How does a binder grip a surface that is part oil and part salt? This site on D-alanyl-D-alanine dipeptidase from Acinetobacter spreads across helices and loops, mixing methionine, leucine and aromatic rings with acidic and basic side chains. Our binder, a nanobody, has to cover the greasy parts without burying charges that lack a partner. Every structure and every effect on binding here is a computed guess, presumably reasonable, but never measured.

The target: MYYKNIPMQKHINWDDMFKTRICASNEELINTEILKAHHIWTYPAYFYENIQGALSTCYVRLALIEKLVLVSQALPKGICLMILDGWRPVEVQKHLRENFYSEIQKKYNDLSAMEQHEMLDQFVALPSIDPLRPSPHLTGGSVDVTLCDEHGNILDMGTGFDEIHPLSFTNALEDRKDYNVACKNRRILYWAILSAGFSNLPSEWWHFDYGNQLWAYMTQQDSACYGVVSLDN

The starting nanobody: QVQLVESGGGLVQPGGRLRLSCAASGFNFFSALMQWYRQSPGTERELVAAILFGPGLTDYGDSVKGRFTISRDNAKTTVYLEMNSLKPEDTATYYCSAQSDEGNYWGRGTQVTVSS

Predicted structure:
Amino acid sequence: MYYKNIPMQKHINWDDMFKTRICASNEELINTEILKAHHIWTYPAYFYENIQGALSTCYVRLALIEKLVLVSQALPKGICLMILDGWRPVEVQKHLRENFYSEIQKKYNDLSAMEQHEMLDQFVALPSIDPLRPSPHLTGGSVDVTLCDEHGNILDMGTGFDEIHPLSFTNALEDRKDYNVACKNRRILYWAILSAGFSNLPSEWWHFDYGNQLWAYMTQQDSACYGVVSLDN
Amino acid sequence: QVQLVESGGGLVQPGGRLRLSCAASGFNFFSALMQWYRQSPGTERELVAAILFGPGLTDYGDSVKGRFTISRDNAKTTVYLEMNSLKPEDTATYYCSAQSDEGNYWGRGTQVTVSS
């Protein structure tokens, strides 16, 4: 199998992205543990990090279940998809943001308060239940993923999940000879997921969308299917 | 109207130093991955250095590590490349690049020539 380079990705105007119309779907959130039968791991990273309110499993909209099966079928023998996060409760988004901001203040205290908040906004969106501008993970259309072997050992991706680093941009390894293994693994993940109809957030190699506003914008759809959703609805 | 304008290139003797600047406008500069690439005739473009947000979030190509330093001034939306201990093999056109969720942009380049 020849693994193509990850290309320069489509331009995003974030204000225009949030103008994408949402044709609200009633699709249910489905526990991704059902995907274990298809050699897909669920490892709810924030639960194991003890983030307050974090779910002990992951949920995605029903259509994403079918697409993730297609992703698994597209992966090379011996390589499995691992789901790290899906639908994210608003309170978890809030706690992630609070915890991350505290770390930014400590580690990057030479940045101004405005710069620290902008850094925070890049990686941890404001918790938003605005029906017109929902946080992407609140829609059930976002999934954070990595690759692992058949025993659940995570493959080298060059940087870790949620790592703020120049190398965390999805195509950052394409010009790096010293990251040959990680670059190949990113190509495997990227092309397998895109072949199932997802889109990628260019600054985060692990983040993919389907059916929400970000996906609709990236794939030039007239509207998004997924808005705000709750497990208790 | 994205613009990336490189300056500071020139002719320098081996062992010398230069400072390149890249003035940026038209996009969210702070959240962009700012990069320097270089290319010599007959070769592929190679990464020289990258910086995200500020100090401590940098990356360098193996051939320049320890000799080159990337930095940024967020208030002036400008990226710098301090090049020390220059060698003839550093001769190339140096390009400023910005990568973000908003797009991927390239400057027109500035020539650096290291020759006695």

Residues are numbered sequentially along each chain, not by an antibody convention. Each step makes one substitution in the incumbent, the best design so far.

## Step 1: Position 31

We put glycine in place of Ser31, a CDR1 residue that only grazes the target's Glu118 and Gln122. Would one anticipate a lower predicted affinity than the incumbent's?

Result: No, comparable binding is predicted, and the incumbent stays. Gly31 makes a backbone hydrogen bond to the target's His11. The serine side chain probably contributes little, and the new bond brings no evident net gain.

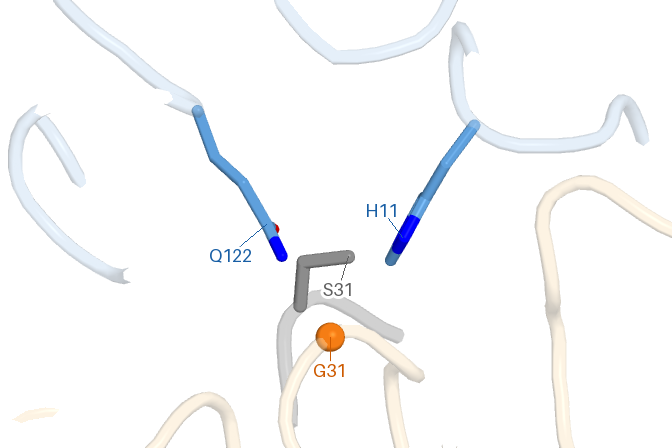
Glycine in place of Ser31 near the target's His11 and Gln122, with the old side chain gray, the new residue orange and target residues blue. The close-ups each come from a single predicted structure, whose polar contacts are dashed; the description keeps to bonds found in a majority of the models.

## Step 2: Position 33

Next comes isoleucine in place of Leu33, which rests against the target's Pro166 and Phe169 from CDR1. Is this variant predicted to bind more strongly?

Result: No, it is predicted to bind more weakly, and we keep leucine. The variant cannot be placed reliably on the target. Both residues are equally large and greasy, so shape is the likely issue: isoleucine branches closer to the backbone.

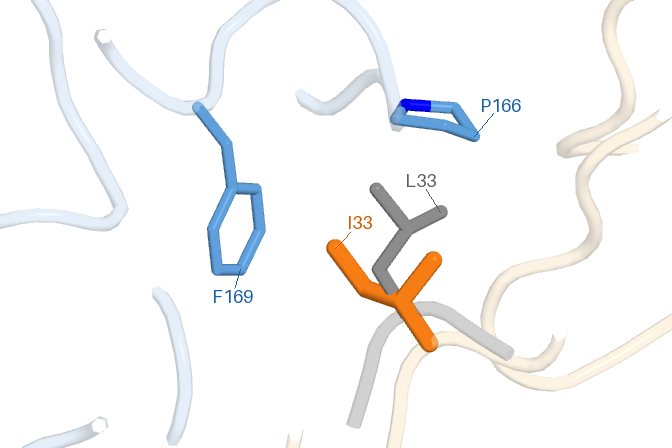
Isoleucine in place of Leu33, with the target's Pro166 and Phe169.

## Step 3: Position 103

Consider lysine in place of Gly103, a CDR3 residue with no consistent target contact. Is that positive, negative or null for predicted affinity?

Result: Negative, most likely, so glycine stays. No dependable binding arrangement emerges. Lost contacts cannot explain this; perhaps the loop needs glycine's flexibility or lacks room for a side chain.

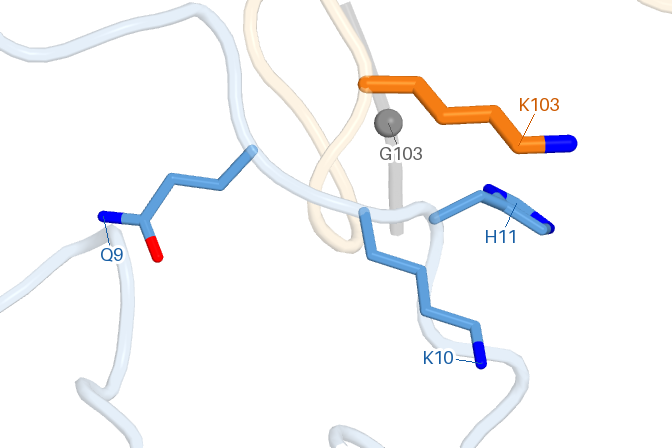
Lysine in place of Gly103, overlaid on the earlier design's pose, with the target's Gln9, Lys10 and His11.

## Step 4: Position 30

Now take tryptophan in place of Phe30. This CDR1 ring nestles among the target's Leu111, Glu115, Glu118 and Met119. Is the variant expected to bind less well?

Result: Yes, weaker binding is predicted, and Phe30 remains. The variant's position on the target is uncertain. Phenylalanine plausibly fills the space already, leaving too little for a double ring.

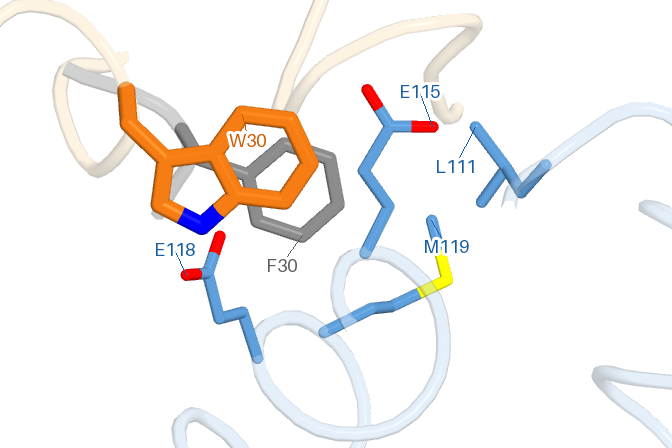
Tryptophan in place of Phe30, with the target's Leu111, Glu115, Glu118 and Met119.

## Step 5: Position 59

We try serine in place of Asp59, which lies in CDR2 against the target's Leu167 and forms a salt bridge with its Arg176. Does the prediction favor stronger binding?

Result: No, the modelled binding appears weaker, and we retain aspartate. No convincing complex is found. Serine is short and neutral, so losing the charge pair with Arg176 is the likely cost.

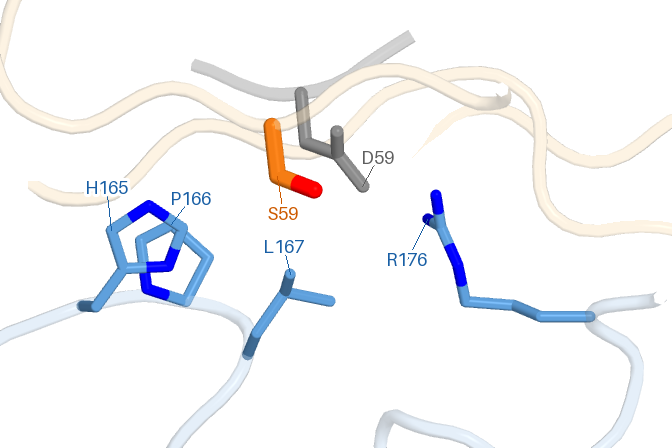
Serine in place of Asp59, with the target's His165, Pro166, Leu167 and Arg176.

## Step 6: Position 104

Here is isoleucine in place of Asn104, a CDR3 residue that leans on the target's Met8. How would you rate it for predicted affinity: positive, negative or null?

Result: Positive, most likely, and this variant becomes the incumbent. Ile104 touches Met8 and also the target's Gln9 and Lys10. A hydrocarbon probably suits methionine and the carbon stems of its neighbors better than an amide that must shed water.

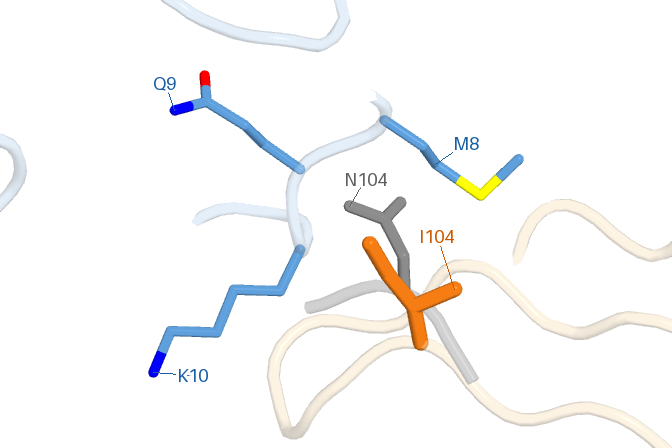
Isoleucine in place of Asn104, with the target's Met8, Gln9 and Lys10.

## Step 7: Position 103

With Ile104 present, Gly103 brushes the target's Lys10. Would one anticipate a drop in predicted affinity with tryptophan in place of Gly103?

Result: Yes, much weaker binding is predicted, and the incumbent stands. The variant finds no trustworthy fit. Since lysine and tryptophan differ so much, the trouble may simply be adding a side chain.

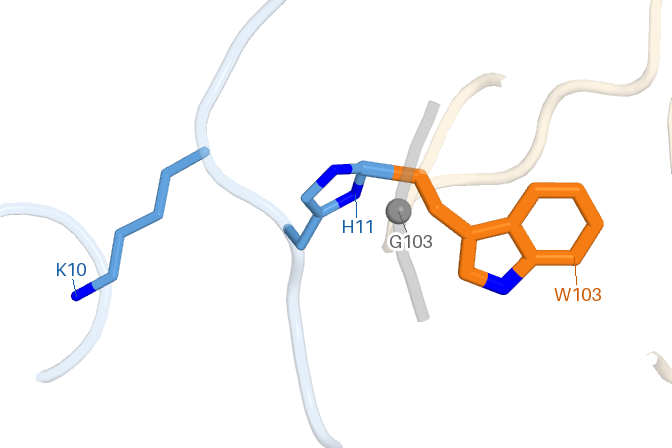
Tryptophan in place of Gly103, with the target's Lys10 and His11.

## Step 8: Position 56

In CDR2 we put valine in place of Gly56, which just skims the target's Tyr108. Is stronger binding predicted?

Result: No, it appears comparable, so valine is not carried forward. Val56 settles against Tyr108, while the binder's Leu52 loses contact with the target's Pro166. The gain and the loss may cancel.

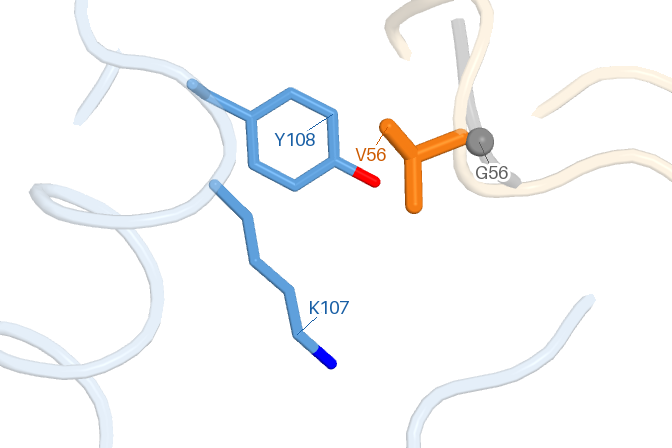
Valine in place of Gly56, with the target's Lys107 and Tyr108.

## Step 9: Position 100

Take isoleucine in place of Ser100, whose CDR3 backbone hydrogen-bonds to the backbone of the target's His11. Is the expected effect on affinity positive, negative or null?

Result: Strongly negative, most likely, and serine stays. The binding geometry becomes uncertain. A backbone bond needs no particular side chain, but it does need close approach, which a bulky, branched residue could obstruct.

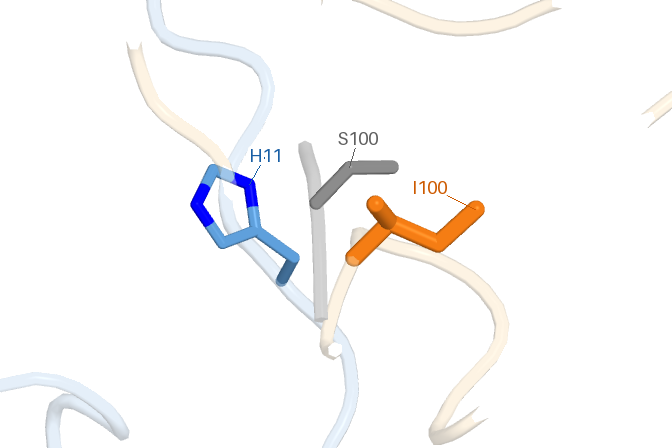
Isoleucine in place of Ser100, with the target's His11.

## Step 10: Position 55

We now put asparagine in place of Pro55, a CDR2 residue in faint contact with the target's Tyr108. Should we anticipate poorer predicted binding than the incumbent's?

Result: No, better binding is predicted, and Asn55 joins Ile104 in the new incumbent. It makes only glancing contact with the target's Asp110, which hardly explains the gain. Removing proline's backbone constraint may let the loop sit more comfortably.

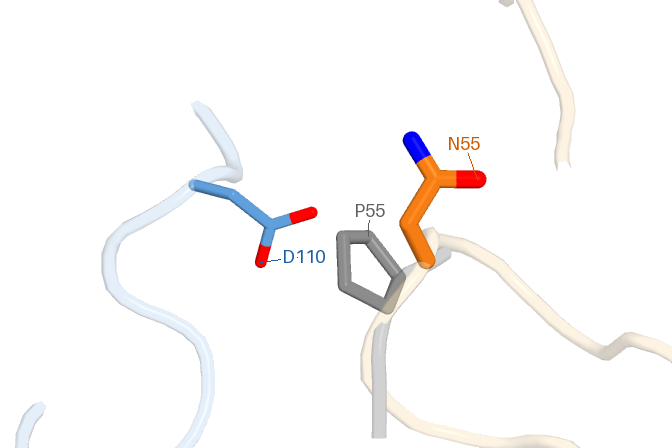
Asparagine in place of Pro55, with the target's Asp110.

## Step 11: Position 52

Consider phenylalanine in place of Leu52, which meets the target's Phe123 and Phe169 from CDR2. Is this variant predicted to bind more tightly?

Result: No, it is expected to bind more weakly, and leucine is kept. Phe52 touches both rings and adds the target's His11, while the binder's Arg45 gains a salt bridge to the target's Asp175. These added contacts do not explain a loss; the larger ring may strain the surrounding fit.

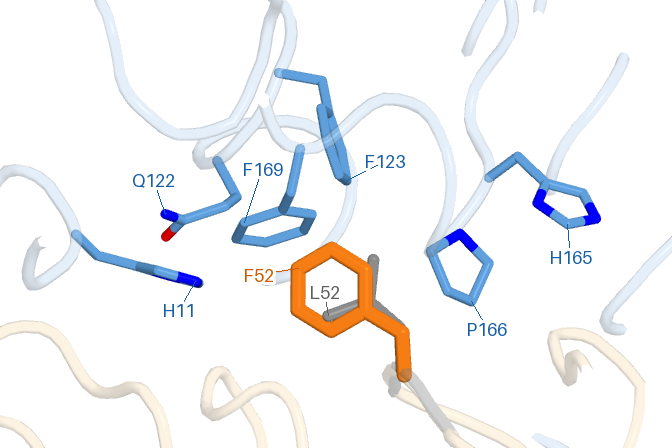
Phenylalanine in place of Leu52, with the target's His11, Gln122, Phe123, His165, Pro166 and Phe169.

## Step 12: Position 103

Next is glutamine in place of Gly103, which still lightly touches the target's Lys10. Would you call it positive, negative or null for predicted affinity?

Result: Strongly negative, most likely, and the incumbent holds. No reliable placement emerges. Glutamine is neutral and slimmer than tryptophan, so neither charge nor exceptional bulk seems to be the common cause.

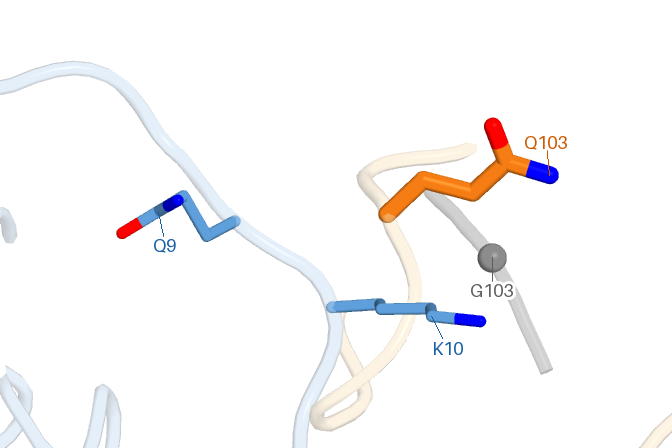
Glutamine in place of Gly103, overlaid on the earlier design's pose, with the target's Gln9 and Lys10.

## Step 13: Position 31

We try valine in place of Ser31, which in the incumbent rests on the target's Gln122. Would this variant be expected to bind less well?

Result: No, stronger binding is expected, and this variant becomes the incumbent. Val31 contacts the target's His11, Glu118 and Gln122, although the binder's Leu52 loses touch with the target's Phe123. Valine's methyl groups probably fill space that serine and glycine both leave open.

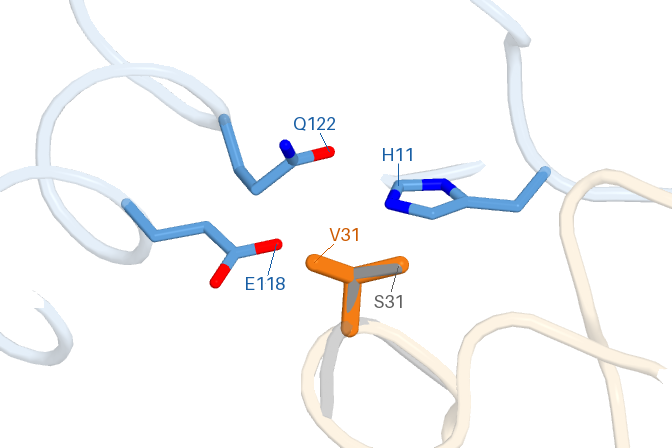
Valine in place of Ser31, with the target's His11, Glu118 and Gln122.

## Step 14: Position 103

Take aspartate in place of Gly103, again at the fringe of the target's Lys10. Is stronger binding predicted?

Result: No, the computed binding appears far weaker, and glycine remains. Asp103 only grazes Lys10, forming no salt bridge, while the binder's Asn74 gains a hydrogen bond to the target's Glu115. The contacts do not account for the drop. Basic, aromatic, neutral polar and acidic replacements all fare worse, suggesting that the loop depends on glycine's smallness or backbone freedom.

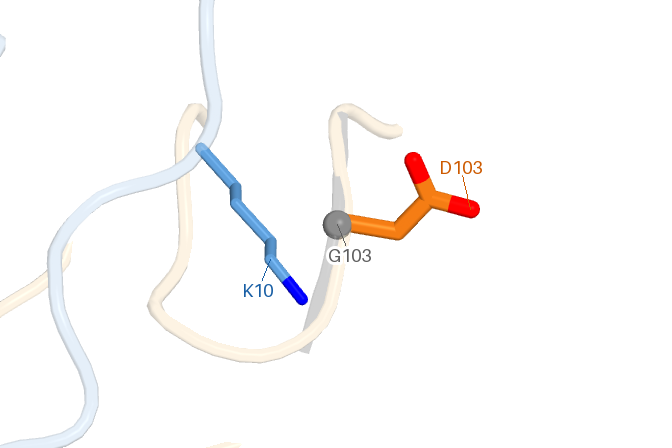
Aspartate in place of Gly103, with the target's Lys10.

## What does this target want?

The best design overall carries Val31, Asn55 and Ile104. It is predicted to bind far better than the starting nanobody, with moderate confidence in the modelled interface.

Its sequence: QVQLVESGGGLVQPGGRLRLSCAASGFNFFVALMQWYRQSPGTERELVAAILFGNGLTDYGDSVKGRFTISRDNAKTTVYLEMNSLKPEDTATYYCSAQSDEGIYWGRGTQVTVSS

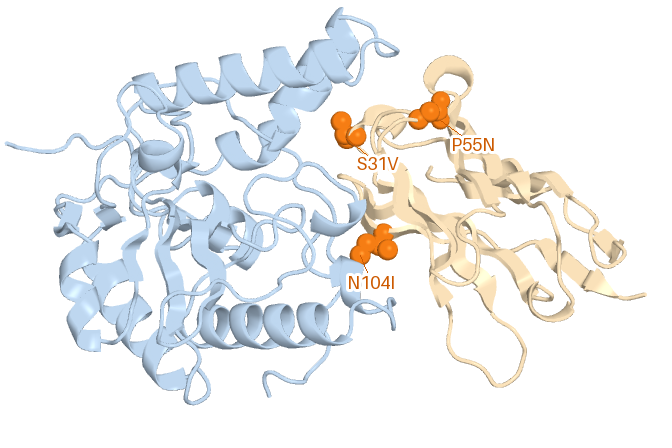
The whole final complex, with the target pale blue, the binder pale orange and the side chains that differ from the start as orange spheres.

The predictions favor closely fitted hydrophobic side chains: the binder's Phe30 by the target's Leu111 and Met119, and its Leu33 and Leu52 on the target's Phe169. Compact, branched residues are favored at binder position 31, between the target's His11, Glu118 and Gln122, and at 104, against its Met8 and Gln9. The binder's Phe53 and Leu57 add further nonpolar contacts, though neither is varied here.

On the polar side, the predictions favor the binder's Asp59 opposite the target's Arg176, and a small Ser100 whose backbone pairs with the target's His11. In the binder's loops, they prefer asparagine to proline at 55, and glycine to every replacement tried at 103.

They disfavor larger rings at 30 and 52, isoleucine at 33 or 100, and giving up the charge at 59. Added contacts alone do not ensure better predicted binding, and a residue that scarcely meets the target may still be hard to replace.